# Side-chain requirements of a nanobody interface with a bacterial GNAT acetyltransferase

This site on a bacterial acetyltransferase of the GNAT family places aromatic and aliphatic side chains beside charged groups and accessible backbone. A binder must cover the nonpolar surface while compensating the polar groups it takes out of water. All structures and binding effects here are computed, and are presumably reasonable estimates rather than measurements.

Target sequence: MLVNLAESDEQILECFPTIFQLRPHLNKDNFVEQVRRQQKDGYQLAFIKVDNQVVAVAGFFVSESLAHGKFLYVYDLVVDENVRSKGYGKHIFDWLLDYAKSKNCNVFRLDSGVQRFDAHRFYFTQRMKIASYHFSLSL

Starting nanobody sequence: QLQLVESGGGLVQAGGSMRLSCAASGSISGLLMGWHRQAPGKQRELVALISDKNSFVDDSVKGRFTISRDNTKNTVYLQMNSLKVEDTAVYYCARISASMAYIWSYWGQGTQVTVSS

Predicted starting complex, target first:
Amino acid sequence: MLVNLAESDEQILECFPTIFQLRPHLNKDNFVEQVRRQQKDGYQLAFIKVDNQVVAVAGFFVSESLAHGKFLYVYDLVVDENVRSKGYGKHIFDWLLDYAKSKNCNVFRLDSGVQRFDAHRFYFTQRMKIASYHFSLSL
Amino acid sequence: QLQLVESGGGLVQAGGSMRLSCAASGSISGLLMGWHRQAPGKQRELVALISDKNSFVDDSVKGRFTISRDNTKNTVYLQMNSLKVEDTAVYYCARISASMAYIWSYWGQGTQVTVSS
């Protein structure tokens, strides 16, 4: 399993069928442009490709805050259904941890919806802890 | 539990058209729906996905297949045009649920599509 960062427009576009299952509001026609805009602020897509198909995608960034120092935050993490039992989710997760360590991050962070019990179980098996409540207000 | 029932399959000549329907037992509003297919001896493969606002069609059938939905009838459609022999498969309707790290699909029983030369 080889994890790559998406650098070309083609590589970004190849992530769409998998990311769309996680983010079904996205539109293919502007996906590359949106990712490029986010990349200017530090967003990166990592992916695993098998037999010419992207089977796992992680969208993340590395940043710094007063509260955490240097940290890696995962915005998106999704594994294709057809390969779910083959360990690709753990593999890309471990790659993100190694990447965070290589950047001298103090904290590895993500948020998950309160009703997503199977995702929560996965994160607990990775030794993650519930650190805070996430609050939002629609404007 | 949402139940999915596919219909509209059958025998069709190459170059022909066919419309598959997927009737859901409850509301599909807000749900990601899709079609997959499985040819004999092959893995099930994604054909098309549709959310409330957007859709995706796999490159192998792009320009020939169109996915649509009618939330008032709790039904998803697959319009298949310019059918080829390699489109022969069992077609499955799916409701797809995803969260960070996991995708789950709930499948119907499937409907056979056979394209003859």
């Amino acid at each position: 399993m080889l994890v790559n960062l998406a650098e070309s427009d083609e590589q970004i576009l190849e992530c769409f069928p998998t990311i769309f299952q996680l983010r079904p509001h996205l539109n293919k026609d502007n996906f590359v442009e949106q990712v490029r805009r986010q990349q200017k602020d530090g967003y990166q897509l990592a992916f695993i490709k098998v037999d010419n198909q992207v089977v796992a995608v992680a969208g993340f960034f590395v940043s710094e805050s007063l509260a955490h120092g240097k940290f890696l935050y995962v915005y998106d993490l999704v594994v294709d259904e057809n390969v779910r039992s083959k360990g690709y989710g753990k593999h890309i997760f471990d790659w993100l941890l190694d990447y965070a360590k290589s950047k001298n991050c103090n904290v590895f962070r993500l948020d998950s919806g309160v009703q997503r019990f199977d995702a929560h179980r996965f994160y607990f098996t990775q030794r993650m802890k519930i650190a805070s409540y996430h609050f939002s207000l629609s404007l | 539990q949402l139940q999915l029932v596919e219909s509209g399959g059958g025998l069709v000549q190459a170059g022909g058209s066919m419309r598959l329907s997927c009737a859901a037992s409850g509301s599909i509003s807000g749900l990601l729906m899709g079609w997959h297919r499985q040819a004999p001896g092959k893995q099930r493969e994604l054909v098309a996905l549709i959310s409330d606002k957007n859709s995706f069609v796999d490159d192998s059938v792009k320009g020939r297949f169109t996915i649509s939905r009618d939330n008032t009838k709790n039904t998803v459609y697959l319009q298949m045009n310019s059918l080829k022999v390699e489109d022969t498969a069992v077609y499955y309707c799916a409701r797809i649920s995803a969260s960070m790290a996991y995708i789950w699909s709930y499948w119907g029983q499937g409907t056979q599509v056979t394209v003859s030369s």

Numbering is sequential along each chain. Initially, binder Leu32 in CDR1 and Leu49 and Phe56 in CDR2 surround target Phe20, while CDR3 reaches the strand containing target Leu77. Each variant is compared with the parent sequence, the best design up to that point, and mutations are carried forward only where stated.

## S97E

The CDR3 mutation S97E is predicted to be neutral. Serine only grazes target Arg116, whereas glutamate forms a salt bridge with it. The cost of desolvating the two charges may offset their attraction.

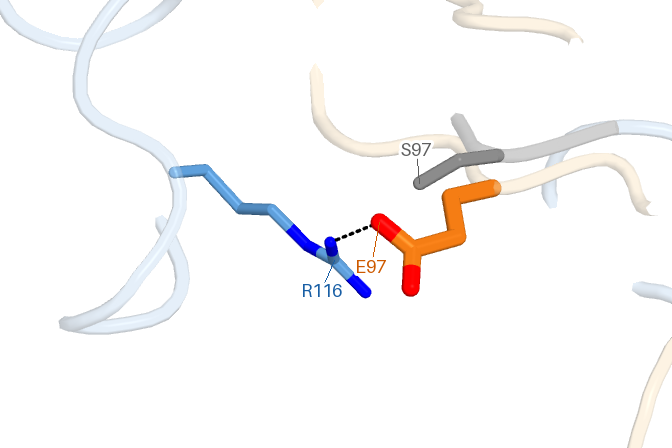
S97E beside target Arg116, with the old side chain gray, the new one orange and the target blue. Each close-up shows one of several predicted models, with close polar atoms joined by dashes; a bond that most other predictions lack is treated as absent in the text.

## Y102L and W104K

Together, Y102L and W104K in CDR3 are predicted to be strongly deleterious. Binder Tyr102 originally rests against target Arg84 and Asp118, and Trp104 brushes target Glu81 and Arg84. The variant cannot be placed reliably. Lost aromatic surface or a positive charge near target Arg84 could be responsible.

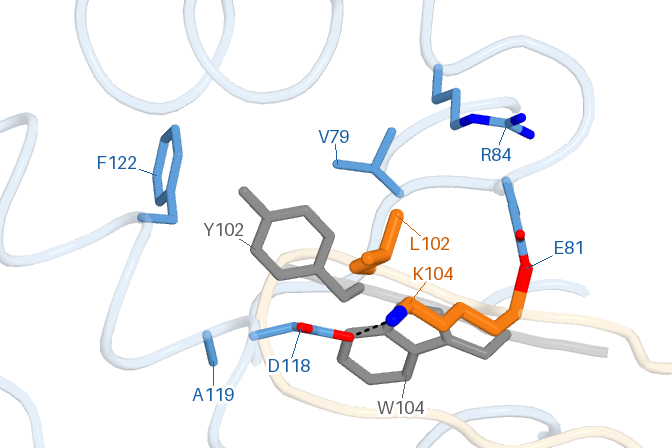
Y102L and W104K with target Glu81, Arg84, Asp118 and Phe122.

## A98N

A98N is predicted to be deleterious. The alanine, in CDR3, contacts target Leu22, and with asparagine the binding mode becomes uncertain. A polar amide is probably a poor partner for a leucine side chain, which offers no hydrogen bonds.

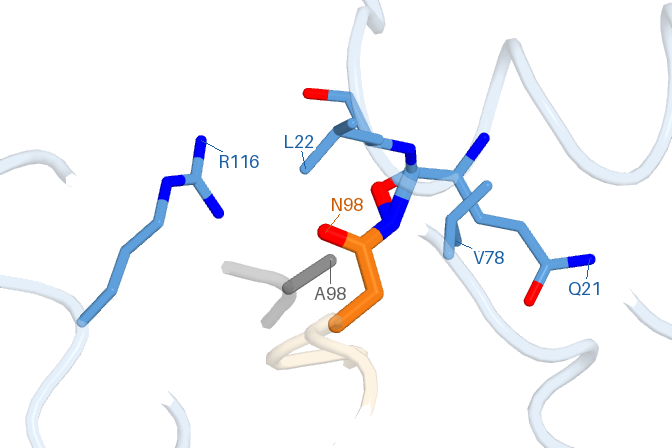
A98N with target Gln21, Leu22, Val78 and Arg116.

## A101W and W104I

The CDR3 pair A101W and W104I is predicted to be neutral. Alanine contacts target Leu77, while tryptophan also reaches Val79, Gly89 and Phe122, and the backbone hydrogen bond moves from target Leu77 to Val79. Binder residue 104 remains peripheral. Contacts lost with target Leu22, Val74 and Arg116 may cancel the added burial.

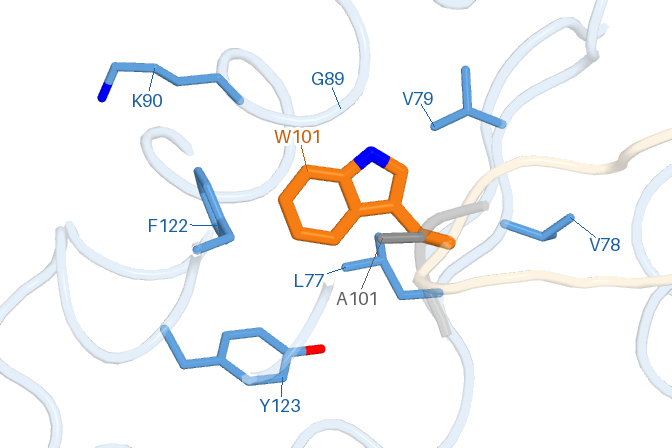
A101W with target Leu77, Val79, Gly89 and Phe122.

## M100L and Y102W

Combining M100L with Y102W is predicted to be deleterious. In the parent sequence, CDR3 Met100 lies along target Val74 to Leu77 and Tyr123, and Tyr102 meets target Arg84 and Asp118. No dependable arrangement emerges for the variant. Either the branched leucine or the larger indole may fit poorly.

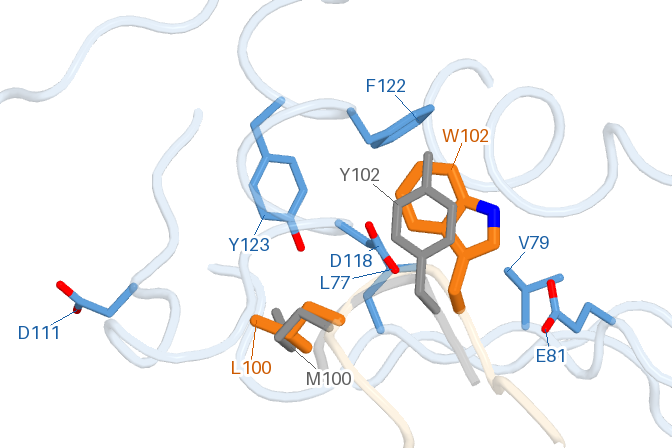
M100L and Y102W with target Leu77, Val79, Asp118 and Tyr123.

## N54G and S97E

N54G with S97E is predicted to be beneficial, and both mutations enter the parent sequence. In CDR2, glycine gives up the asparagine's hydrogen bonds to target His25, Leu26 and Asn27, but binder Ser51 and Lys53 gain contacts with target Phe20 and His25, respectively. Binder Glu97 again forms a salt bridge with target Arg116. Because S97E alone is neutral, the gain appears to require the glycine, which may let CDR2 settle more easily.

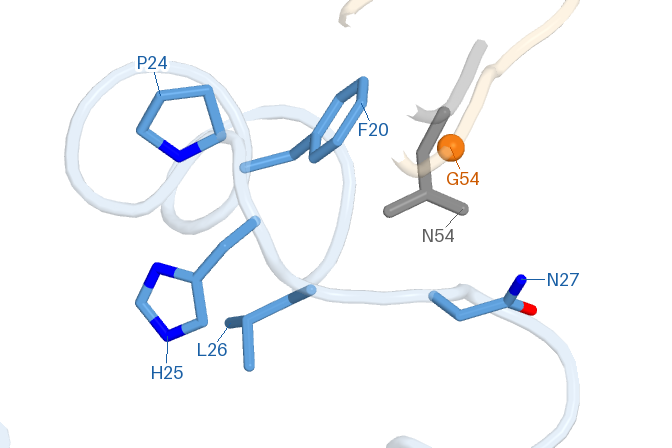
N54G with target Phe20, His25, Leu26 and Asn27.

## G54T and I103G

The variant carrying G54T and I103G is predicted to be strongly deleterious. Binder Gly54 makes little contact, but CDR3 Ile103 lies against target Gln21, Val78 and Glu81, with a backbone hydrogen bond to Arg84. The new complex is poorly defined, plausibly through loss of this nonpolar anchor, although threonine could also strain CDR2.

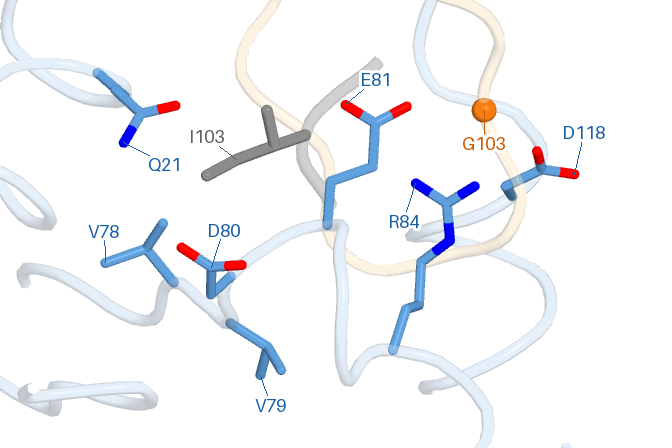
I103G, overlaid on the parent pose, with target Gln21, Val78, Glu81 and Arg84.

## S55T and S99K

A deleterious effect is predicted for S55T with S99K. CDR2 residue 55 stays at the margin of the interface. In CDR3, Ser99 contacts target Arg116, whereas lysine finds no stable partner, and the salt bridge from binder Glu97 disappears. Repulsion between lysine and the target arginine is one possible cause.

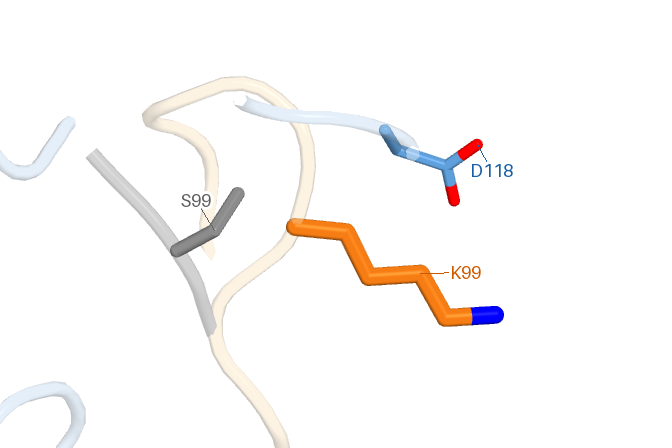
S99K near target Asp118, with the parent binder overlaid on the new pose.

## S51D and S105D

S51D and S105D are jointly predicted to be strongly deleterious. CDR2 Ser51 hydrogen-bonds to the backbone of target Pro24, and CDR3 Ser105 to target Glu81. With the aspartates, no credible docking remains. Carboxylates cannot replace hydroxyls as donors, and one may also repel target Glu81.

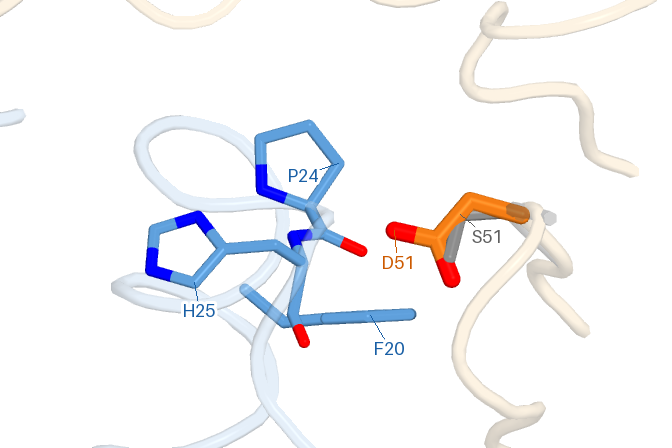
S51D, overlaid on the parent pose, with target Phe20, Pro24 and His25.

## E97Y and Y102H

Introducing E97Y and Y102H is predicted to be strongly deleterious. The mutations remove the charge paired with target Arg116 and shrink the ring that now contacts target Arg84, Asp118, Ala119 and Phe122. Either loss could matter, but the variant's placement is too uncertain to distinguish them.

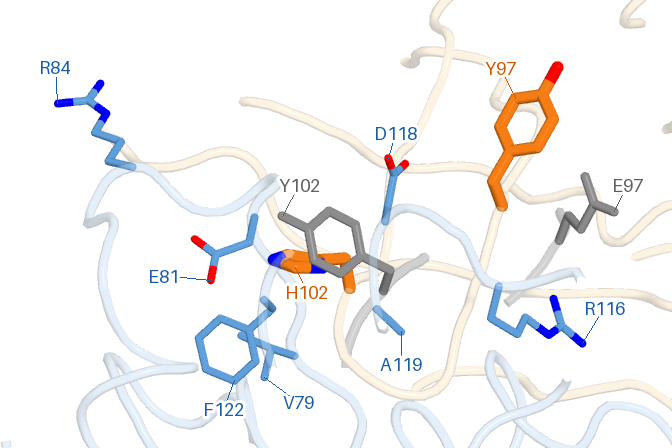
E97Y and Y102H with target Arg84, Arg116, Asp118 and Phe122.

## Y102I and S105H

For Y102I with S105H, the predicted effect is strongly deleterious. No new contacts can be assigned with confidence. Isoleucine may not reproduce the tyrosine's flat surface against target Arg84 and Phe122, and histidine adds bulk where serine bonds to target Glu81.

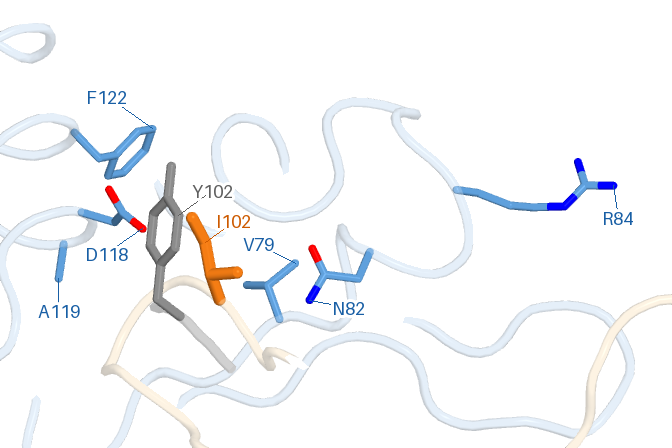
Y102I with target Val79, Arg84, Asp118 and Phe122.

## W104Y and S105H

W104Y paired with S105H is predicted to be deleterious. Tyrosine keeps the tryptophan's contact with target Asp118 and adds a hydrogen bond, while histidine preserves the bonds to target Glu81. Binder Ile103, however, trades its interactions with target Glu81 and Arg84 for others with Val79. These mixed changes do not clearly explain the result.

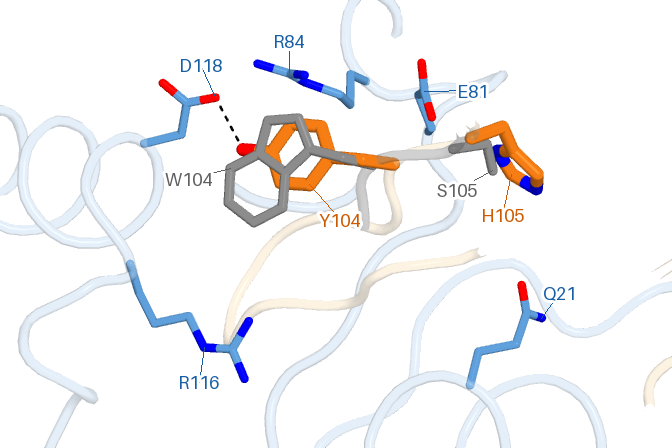
W104Y and S105H with target Glu81, Arg84 and Asp118.

## A101S

On its own, A101S is predicted to be strongly deleterious. Alanine sits against target Leu77 and pairs with its backbone, whereas the serine variant has no well-defined position on the target. A hydroxyl is probably costly to bury in these nonpolar surroundings.

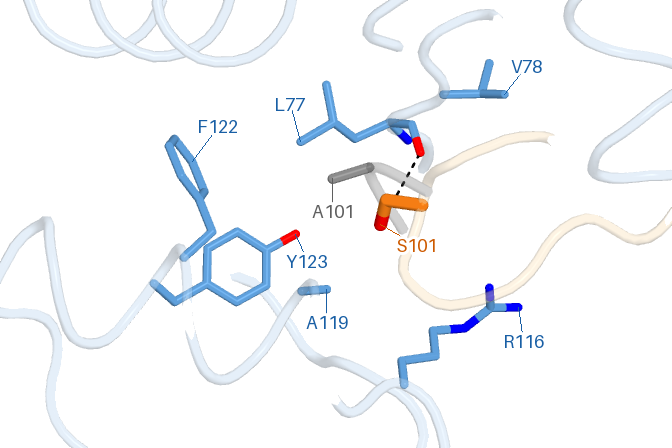
A101S with target Leu77, Val78, Phe122 and Tyr123.

## L32T and E97D

The combination of L32T and E97D is predicted to be strongly deleterious. CDR1 Leu32 covers target Phe20, Gln21 and Pro24, and binder Glu97 pairs with target Arg116. The variant's geometry is unresolved, but both replacements are shorter, so reduced nonpolar coverage or an overstretched salt bridge is plausible.

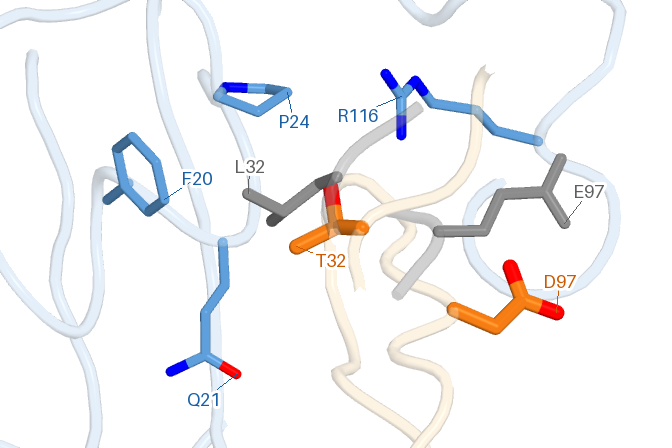
L32T and E97D with target Phe20, Gln21, Pro24 and Arg116.

## A98V and M100G

A98V together with M100G is predicted to be beneficial, and both are carried forward. Valine extends the alanine's contact with target Leu22 to Gln21 and Val78, while glycine surrenders the methionine's broad footprint. The binder shifts, bringing its Ala101 backbone and Tyr102 to target Val79 and losing the Glu97 salt bridge. Fuller packing by valine, a more pliable loop, or both may account for the gain.

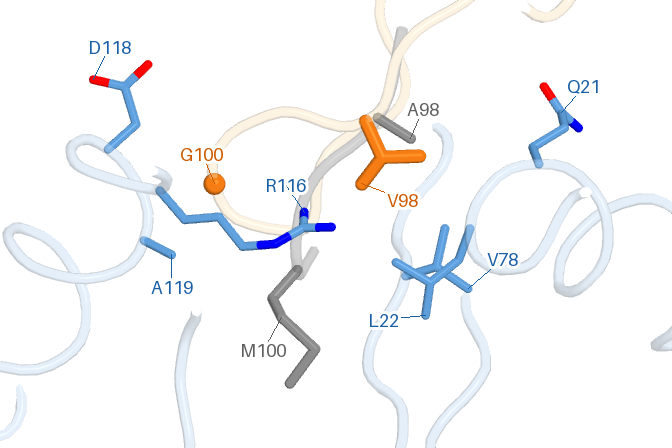
A98V and M100G with target Gln21, Leu22, Val78 and Asp118, with the parent binder overlaid on the new pose.

## A101M

A101M is predicted to be beneficial and joins the parent sequence. Methionine retains the backbone hydrogen bond to target Val79 and reaches beyond Leu77 to contact Val79, Gly89 and Phe122. It probably fills nonpolar space that alanine leaves empty. Tryptophan reaches the same residues without a net gain, but in a different parent sequence and alongside W104I.

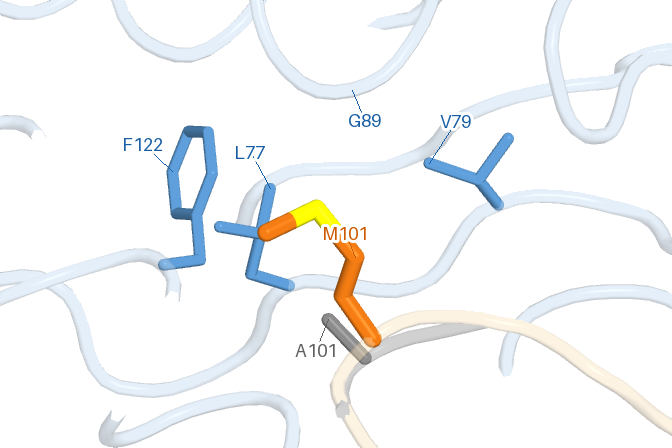
A101M with target Leu77, Val79, Gly89 and Phe122.

## Y102F

Removing a hydroxyl through Y102F is predicted to be deleterious. The ring stays against target Val79 but loses Arg84, which also loses its hydrogen bond to the backbone of binder Ile103. The hydroxyl may help position this part of the interface, although it shows no hydrogen bond of its own to the target.

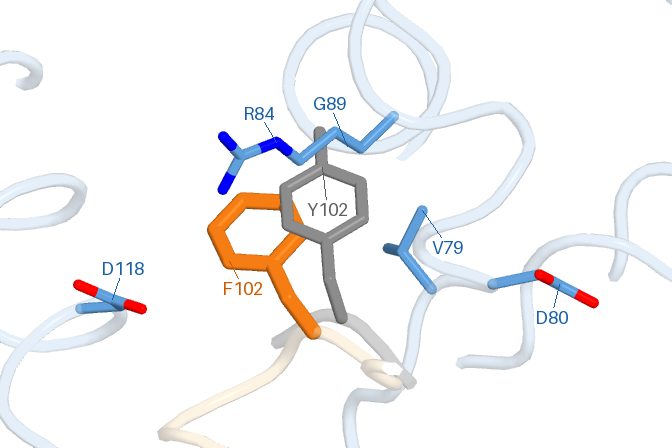
Y102F with target Val79, Asp80, Arg84 and Gly89.

## S99T and Y102H

S99T combined with Y102H is predicted to be deleterious. Threonine loses the hydrogen bond that serine now makes to target Asp118. Histidine keeps target Val79 and bonds to Glu81, but target Arg84 disengages from binder residues 102 to 104. The new bond apparently fails to repay these losses.

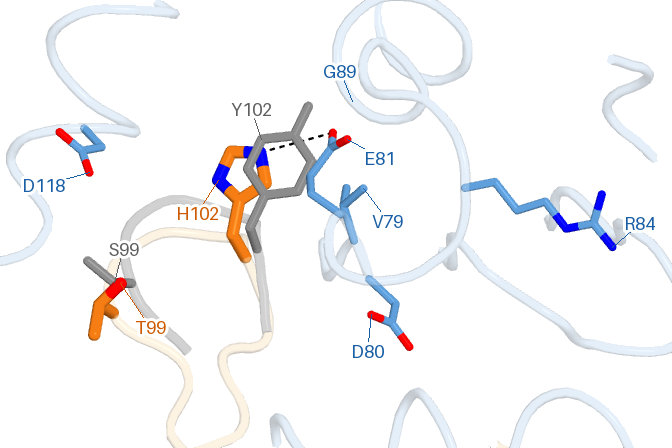
S99T and Y102H with target Val79, Glu81, Arg84 and Asp118.

## N54G, S97E, A98V, M100G and A101M combined

The best design of the series carries these five mutations. It is predicted to be far better than the starting nanobody, and its interface is modelled with confidence.

Final sequence: QLQLVESGGGLVQAGGSMRLSCAASGSISGLLMGWHRQAPGKQRELVALISDKGSFVDDSVKGRFTISRDNTKNTVYLQMNSLKVEDTAVYYCARIEVSGMYIWSYWGQGTQVTVSS

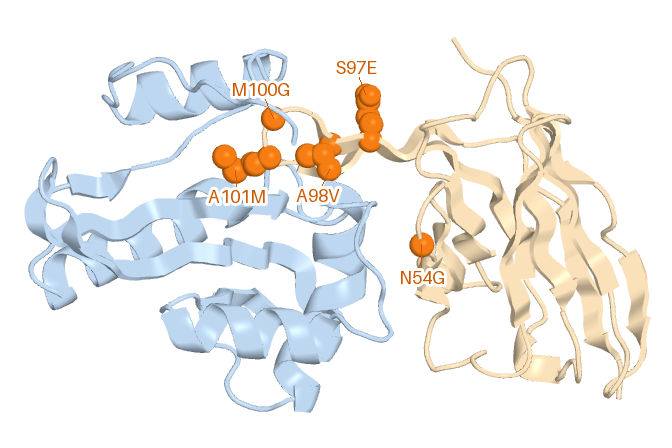
The final complex, with the target pale blue, the binder pale orange and side chains that differ from the start as orange spheres.

The predictions favor nonpolar coverage of two areas. Binder Leu32, Leu49 and Phe56 cover the helix around target Phe20, supported by a hydrogen bond from binder Ser51 and by glycine at position 54. In CDR3, Val98 meets target Leu22, Met101 reaches target Leu77 and Phe122, and Ile103 covers target Val78. The backbones of binder residues 101 and 103 both pair with target Val79. Position 101 suits a long, flexible hydrophobic side chain, while valine at 98 and glycine at 100 are supported only as a pair.

At the polar edge, the favored arrangement has binder Tyr102 and Trp104 against target Arg84, with serines at 99 and 105 bonding to target Asp118 and Glu81. The salt bridge from binder Glu97 appears dispensable, since the final complex lacks it.

Single mutations argue against polar side chains at binder positions 98 and 101 and against removing the Tyr102 hydroxyl. Less directly, paired mutations argue against shortening Leu32 or Ile103, placing acids at 51 and 105, or placing lysine at 99. Overall, the predictions favor hydrophobic side chains that fit the target's helix and strand while keeping CDR3 engaged with target Val79 and Arg84.